Designing a nanobody against mercuric reductase

The target is mercuric reductase from Actinomycetes, possibly a single domain of it: MSTTVKVNGMTCNHCVAHVTEELMELPGVDAVDVTLDPKGTSEVRVTTSAEVSDEALRGAVDEAGNYSVVEIVRS

The starting binder is this nanobody: EVQLVESGGGVVQPGGSLRLSCAASGFTFSWSDLYWYRQAAGIERELIARIDPGGDIDYVDSVKGRFTISRDNSENTMYLQMNSLRAEDTGLYYCAALVDPPSSGRFSWYWGQGTLVTVSS

In silico complex, binder last:
């Protein structure tokens, strides 16, 4: 399963690392790929083996730092 | 292509020590955040240690004081020194890296294949 979390406020490699670390800690998350857009909306693609709720995804991003989840797109 | 190859796993008695290595290629090692994870049977993979490009280090509480992560950028190798090993440390140990080649802004998480650590008397 693949879910894209669109995030504003990610400006550097540390931002990517923190977001990725928190997402990889969620049950059912196998992989994370990030297309960083430091001046706009970054795309965080989450590959899962079990369902991960919108609330869990937002929670992980919130734990990583002061970022904004602007959209969650399921595929 | 990105490769991470773990080695150093084996069977050890409680209280023993092992040193794991993660040999890396296919990316700029010195610019990457690096991680050790472990997975016991039937349990989710858990982060145990991280080291960033500047050398800042974090451990989970269960391994603090017993495990030491380090990196050698000249050898493109990350290490995990594991001391005072316990039965609950048994599992498959993975290295991982967050990689942006060739500095494209497209970061991907790469895993090694894992090296097995068994702590058993």
């Amino acid at each position: 399963m693949s879910t894209t979390v669109k995030v504003n406020g990610m400006t550097c490699n540390h931002c990517v690392a923190h977001v990725t670390e928190e997402l990889m800690e969620l049950p059912g998350v196998d992989a994370v790929d990030v297309t960083l857009d430091p001046k706009g909306t970054s795309e965080v693609r989450v590959t899962t083996s079990a369902e991960v709720s919108d609330e869990a995804l937002r929670g992980a991003v919130d734990e990583a730092g002061n970022y904004s989840v602007v959209e969650i797109v399921r595929s | 292509e990105v490769q991470l190859v773990e080695s150093g796993g084996g069977v050890v008695q409680p209280g023993g020590s092992l040193r794991l290595s993660c040999a890396a290629s296919g990316f700029t090692f010195s610019w990457s955040d690096l991680y050790w994870y472990r997975q016991a049977a039937g349990i989710e993979r858990e982060l145990i240690a991280r080291i960033d490009p500047g050398g800042d280090i974090d451990y989970v509480d269960s391994v603090k004081g017993r495990f030491t992560i380090s990196r050698d950028n000249s050898e493109n190798t990350m290490y995990l020194q594991m001391n005072s090993l316990r039965a609950e440390d048994t599992g498959l140990y993975y290295c991982a890296a967050l990689v942006d080649p060739p500095s494209s802004g497209r970061f991907s998480w790469y895993w090694g294949q894992g090296t097995l650590v068994t702590v058993s008397s």

Residues are numbered sequentially along each chain, without an antibody numbering scheme. Every structure and outcome here is a computational prediction, judged at the binding interface, and none is a measurement.

The site combines a target helix with a neighbouring strand. On the helix, the target's Glu21 takes a hydrogen bond from the binder's Tyr35 and a salt bridge from its Arg50. The binder's CDR3 loop runs along the strand, backbone to backbone, while its Leu98, Phe107 and Trp109 rest against the helix. This starting design is the current lead.

Trial 1. Are R50L and R106G together likely to hurt the interaction with the target?

Prediction: Yes, they likely hurt it. Leucine cannot replace the salt bridge from Arg50, in CDR2, to the target's Glu21. Glycine removes a CDR3 charge near the target's like-charged Arg45, but also the side chain resting on its Thr35. No reliable binding position emerges, so these explanations are inferences.

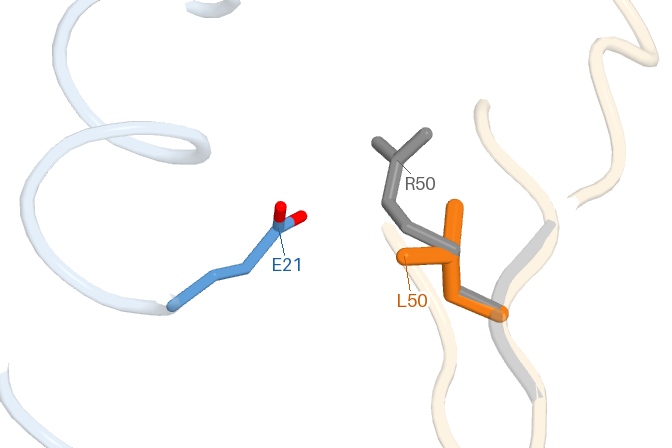
R50L overlaid on the earlier pose near target Glu21, with the old side chain gray, the new one orange and target residues blue. The close-ups each come from a single predicted structure, whose polar contacts are dashed; the text goes by what most predictions agree on, which may be fewer bonds.

Trial 2. Would G105Y with R106W help or hurt the interaction?

Prediction: Hurt. Gly105 in CDR3 shares a backbone hydrogen bond with the target's Leu36, and Arg106 lies against the target's Thr35. Adjacent bulky rings may crowd this stretch, although the variant's placement is too uncertain to show it.

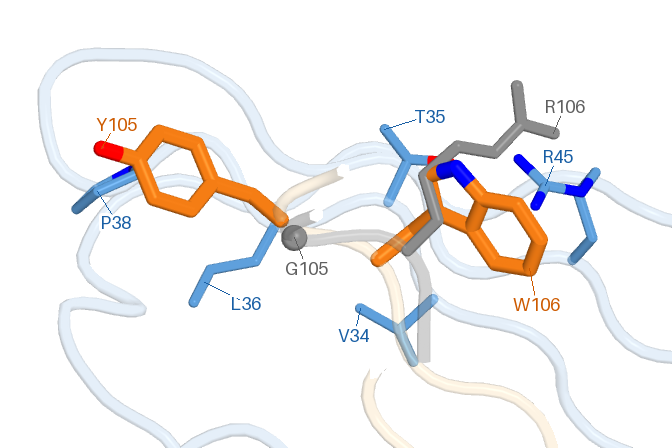
G105Y and R106W overlaid on the earlier pose, beside target Thr35, Leu36 and Arg45.

Trial 3. Is the variant with R50S and S108R predicted to be the better binder?

Prediction: No, predicted worse. Serine gives up the salt bridge to the target's Glu21. In CDR3, Ser108 hydrogen bonds to the target's Asp33, and arginine could in principle pair with that acid, but there is no dependable model of it doing so.

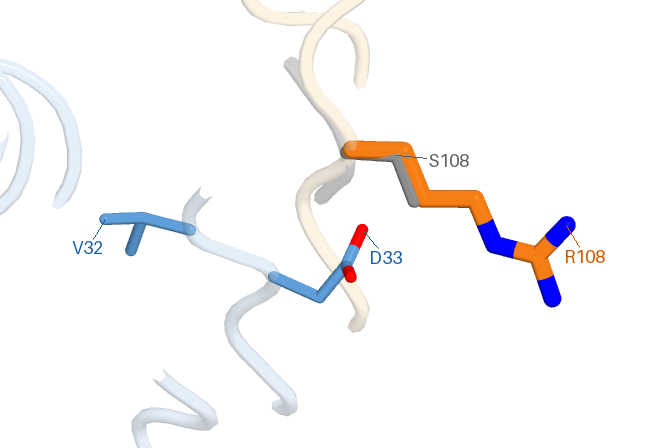
S108R overlaid on the earlier pose, beside target Val32 and Asp33.

Trial 4. Are Y35K and F107H likely to hurt the interaction?

Prediction: Yes, they likely do. Tyr35 in CDR1 offers the target's Glu21 both a ring and a hydroxyl, while Phe107 nestles against the target's Asn13, Val16 and Leu36. The new contacts are unresolved, but lysine lacks the ring, and histidine may be too polar for that largely greasy patch.

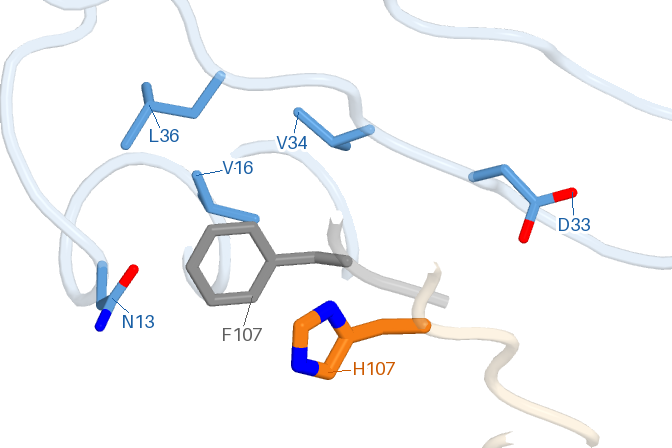
F107H with target Asn13, Val16 and Leu36.

Trial 5. Would Y35I with S108I help or hurt?

Prediction: Hurt. Both original side chains hydrogen bond to target acids, Glu21 and Asp33 respectively, and an isoleucine side chain cannot. That loss is a plausible cause, though the variant cannot be placed with confidence.

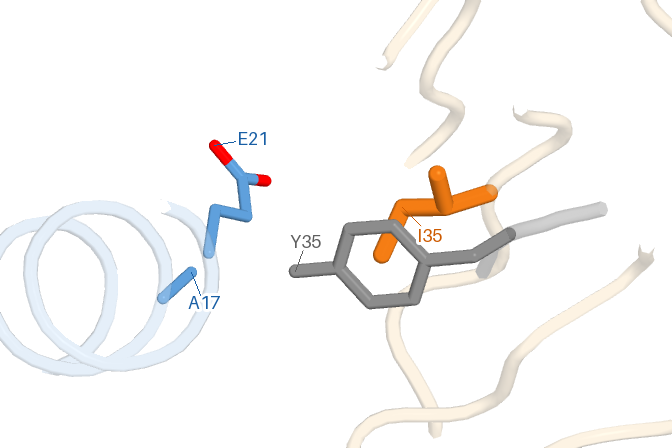
Y35I with target Ala17 and Glu21.

Trial 6. Is the variant with R50Y and R106V expected to bind better?

Prediction: No, predicted worse. Tyrosine brings no positive charge to the target's Glu21, and valine has less reach than the arginine lying on the target's Thr35. With no trustworthy structure, the missing salt bridge is again a suspect only.

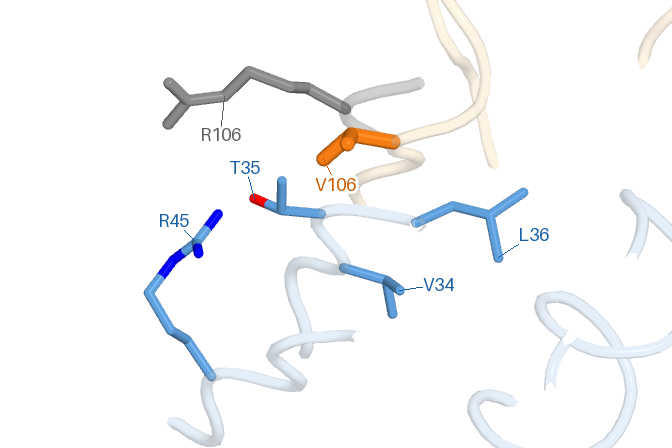
R106V overlaid on the earlier pose, beside target Thr35 and Arg45.

Trial 7. Is pairing R106I with F107Y likely to hurt the interaction?

Prediction: Yes, it likely hurts it. Isoleucine removes the charge near the target's Arg45, and tyrosine adds just a hydroxyl to the ring beside the target's Val16 and Leu36. These swaps look mild, yet the binder finds no convincing position, and the old contacts do not explain why.

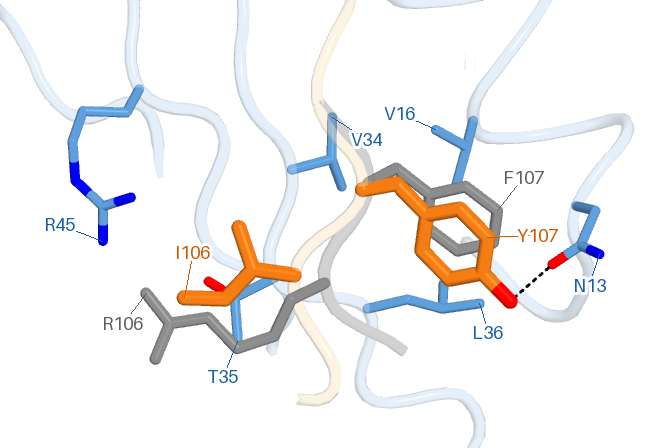
R106I and F107Y with target Val16, Thr35, Leu36 and Arg45.

Trial 8. Would R106P with F107Y help or hurt?

Prediction: Hurt. Position 106 lies between binder residues whose backbones bond to the target's Leu36 and Val34. Proline restricts backbone shape and might disturb that pairing, but the new geometry is uncertain and its effect cannot be separated from the tyrosine's.

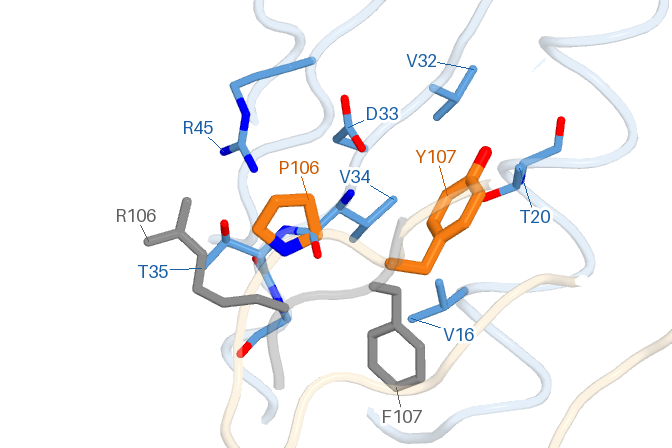
R106P and F107Y overlaid on the earlier pose, beside target Val34, Thr35 and Leu36.

Trial 9. Is the variant with R106E and W109Y predicted to be the better binder?

Prediction: No, predicted worse. Glutamate might attract the target's Arg45, but no reliable complex supports that idea. Trp109 covers the target's Thr20 and Met24, and the smaller tyrosine may cover them less well in this design.

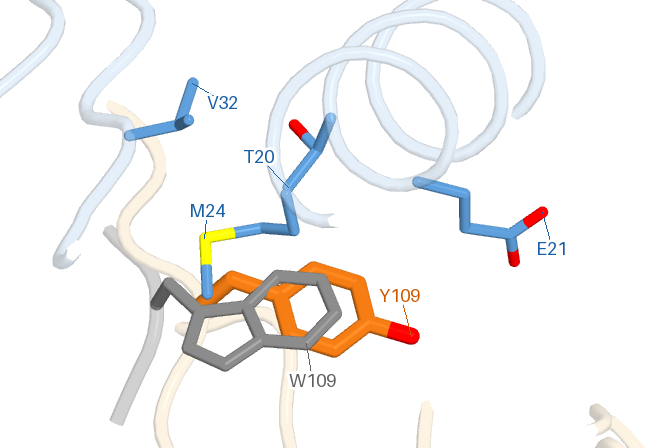
W109Y with target Thr20, Met24 and Val32.

Trial 10. Are G105I and F107I likely to hurt the interaction?

Prediction: Yes, they likely hurt it. Both positions make backbone bonds along the target's strand edge. Branched side chains replace a flexible glycine and a flat ring, which could spoil the fit around the target's Leu36, though where they settle is unclear.

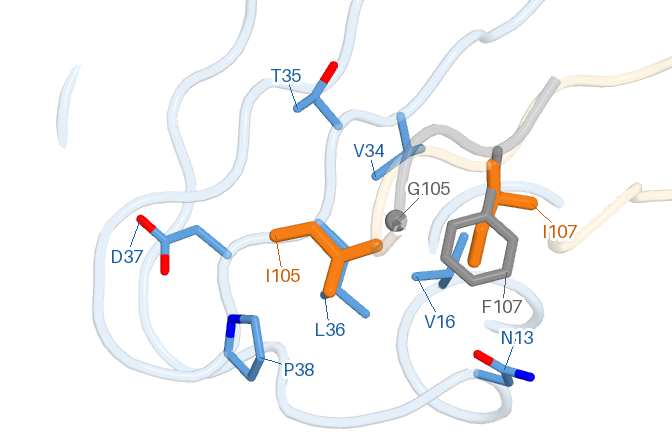
G105I and F107I overlaid on the earlier pose, beside target Val16, Val34 and Leu36.

Trial 11. Would R50H with S108H help or hurt?

Prediction: Hurt. Histidine is mostly uncharged at neutral pH, so it is probably a poor substitute for arginine at the target's Glu21. It is also bulkier than the serine bonded to the target's Asp33. Neither new ring can be located reliably.

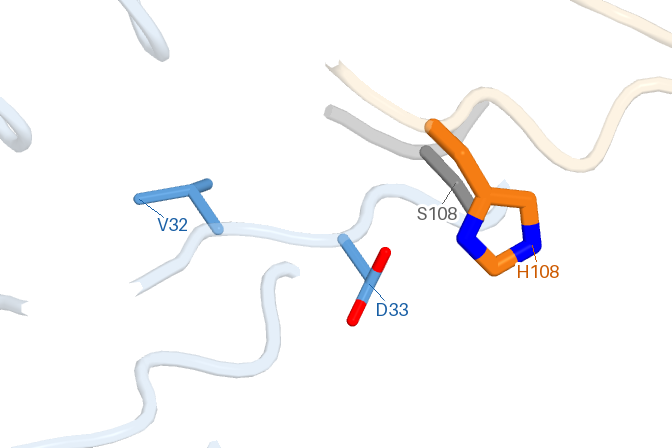
S108H with target Val32 and Asp33.

Trial 12. Is the variant with D33F and R106I expected to bind better?

Prediction: Yes, predicted far better. The binder's Asp33, in CDR1, holds a negative charge near the target's Glu21. Phenylalanine removes it and lies against the target's Asn13, His14 and Ala17. Ile106 drops the charge near the target's Arg45 and only grazes the strand.

Elsewhere, the binder's Asp52 gains a hydrogen bond to target His14, its own Arg45 bonds to the backbone of target Val29, and its Trp109 reaches target Ala31. Less repulsion and more packing probably explain the gain, though neither swap is tested alone. Both carry forward into the current lead.

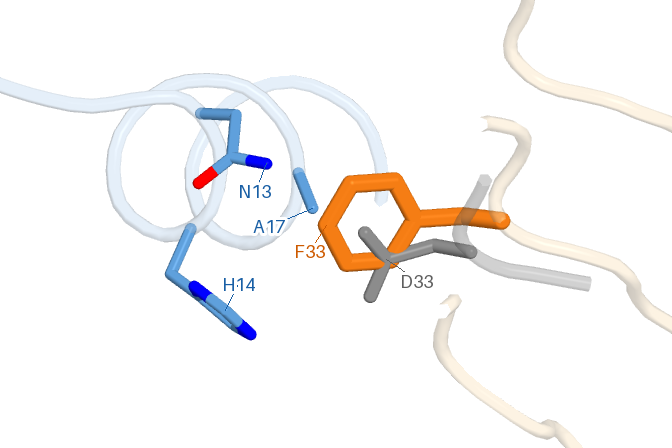
D33F with target Asn13, His14 and Ala17.

Trial 13. Are D52Y and F107Q likely to hurt the interaction?

Prediction: Yes, and by a lot. Tyrosine replaces the small CDR2 acid bonded to the target's His14, and polar glutamine replaces the ring against the target's Val16 and Leu36. Lost hydrophobic packing may matter, but no credible arrangement is available to check.

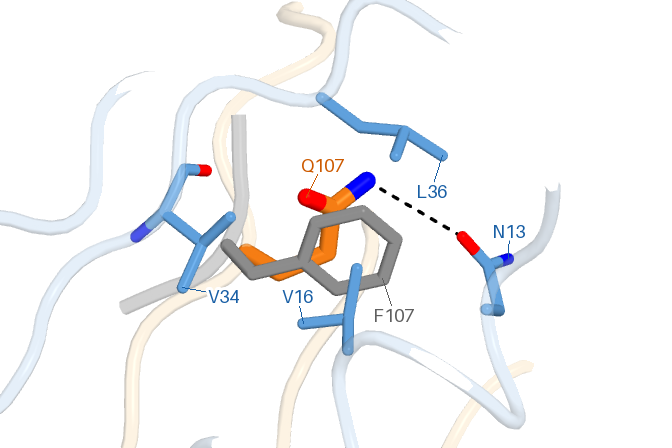
F107Q with target Asn13, Val16 and Leu36.

Trial 14. Would F33D with D52L help or hurt?

Prediction: Hurt, severely. The binder loses its ring against the target's Asn13, His14 and Ala17 and presumably returns an acid to the vicinity of target Glu21. Leucine also cannot keep the hydrogen bond from Asp52 to target His14. The resulting placement is uncertain.

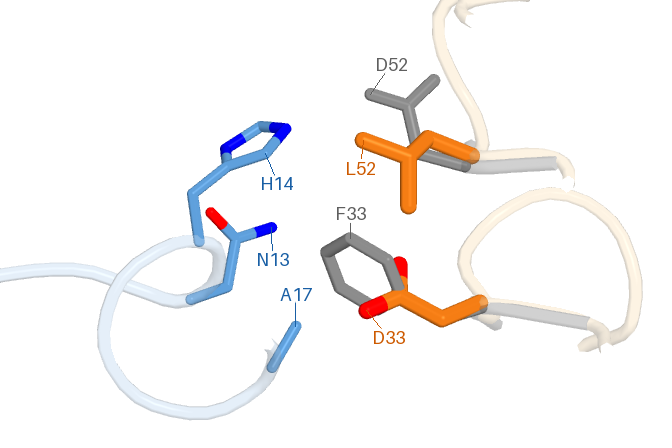
F33D and D52L overlaid on the earlier pose, beside target Asn13, His14 and Ala17.

Trial 15. Is the variant with Y35N and L98I predicted to be the better binder?

Prediction: No, predicted far worse. Asparagine may be too short to reach the target's Glu21 as Tyr35 does. Leu98 fits against the target's Val16, Ala17 and Thr20, where isoleucine's earlier branching could sit awkwardly. Without a dependable structure, both ideas remain tentative.

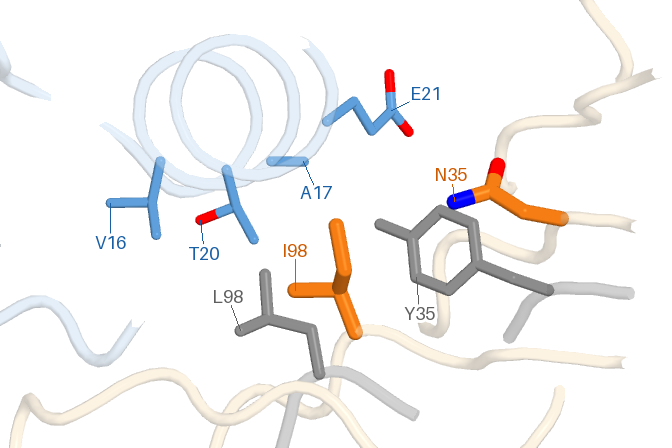
Y35N and L98I with target Val16, Ala17, Thr20 and Glu21.

Trial 16. Are W31D and G54E likely to hurt the interaction?

Prediction: No, they should actually help. Position 31, in CDR1, has no lasting target contact before or after. Gly54, in CDR2, has none either, but glutamate reaches out to hydrogen bond with the target's His14, while the binder's Asp52 loses its own bond there.

Trp109 gains a hydrogen bond to target Thr20 and contact with target Glu21 but leaves target Ala31, and Leu98 leaves target Thr20. The longer acid may suit the histidine better, although an indirect contribution from W31D is possible. Both swaps join the current lead.

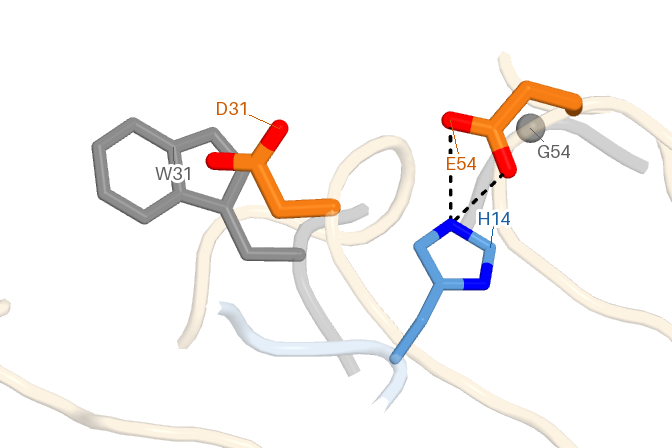
W31D and G54E with target His14.

Trial 17. Would F107Y with W109L help or hurt?

Prediction: Neither, really. Tyr107 keeps the contacts of phenylalanine, including the backbone bond to the target's Val34. Leu109 still covers the target's Thr20 and Met24, but loses the hydrogen bond to the former and the contact with target Glu21. The binder's framework Arg45 also loses its bonds to the backbone of target Met24 and Val29. Preserved packing may be enough here, and the current lead stays unchanged.

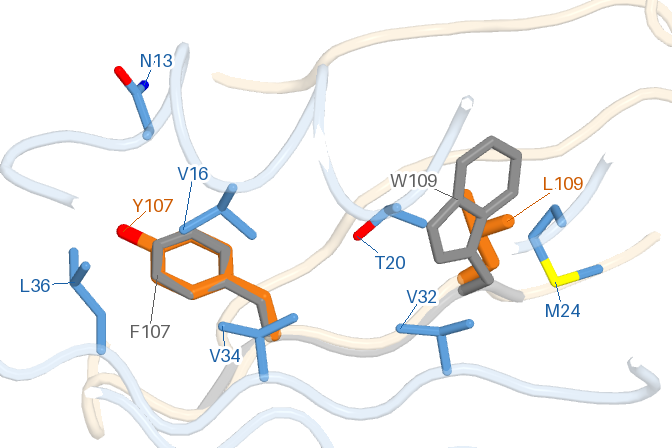
F107Y and W109L with target Val16, Thr20, Met24 and Leu36.

Trial 18. Is the variant with F33V and P53Y expected to bind better?

Prediction: No, predicted far worse. Val33 merely brushes the target's Ala17 and Glu21, whereas phenylalanine covers its Asn13, His14 and Ala17. Tyr53, in CDR2, settles against target Asn13, which proline hardly reaches.

Leu98 and Trp109 regain some earlier contacts, but Trp109 loses its bond to target Thr20 and contact with target Glu21, and the binder's Arg45 lets go of target Met24. The additions apparently fail to make up for these losses and the missing ring.

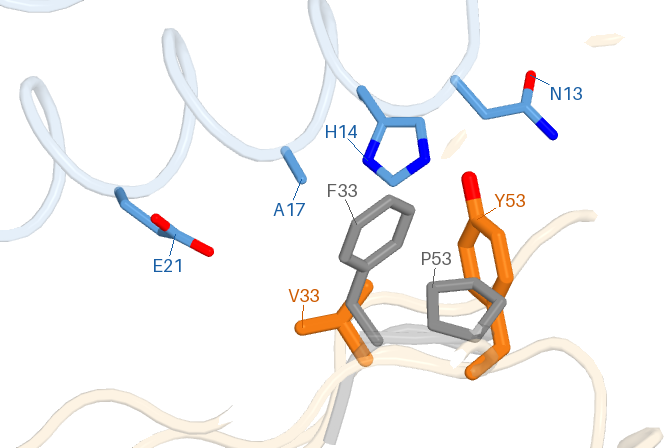
F33V and P53Y with target Asn13, His14, Ala17 and Glu21.

The best design overall comes from trial 16, carries W31D, D33F, G54E and R106I, and is predicted to bind far better than the start: EVQLVESGGGVVQPGGSLRLSCAASGFTFSDSFLYWYRQAAGIERELIARIDPEGDIDYVDSVKGRFTISRDNSENTMYLQMNSLRAEDTGLYYCAALVDPPSSGIFSWYWGQGTLVTVSS

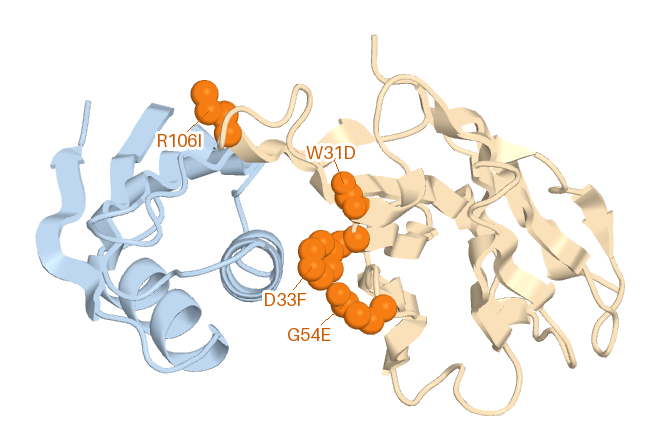
The final complex, with the target pale blue, the binder pale orange and the side chains changed from the start as orange spheres.

So what does this target want from a binder? In the final, confidently modelled interface, the predictions favor an aromatic ring at binder position 33 against the target's Asn13, His14 and Ala17, and an acid such as Glu54 within reach of that histidine. They favor keeping Tyr35 and Arg50 as partners for the target's Glu21, and Leu98 against its Val16 and Ala17.

Along CDR3, they favor glycine at 105, a phenylalanine-like ring at 107, a small hydrogen bonding residue at 108, and a sizeable hydrophobic side chain at 109 over the target's Thr20 and Met24. Tyr107 with Leu109 is tolerated in the improved design, although both Tyr107 variants of the starting design fare worse. The binder's framework completes the contact, with Arg45 and Trp111 at the target's Met24.

The predictions argue against an acid or a small side chain at binder position 33, against stripping the target's Glu21 of its partners, and against crowding the CDR3 backbone pairing. Since all swaps come in pairs, each single-position preference remains an inference.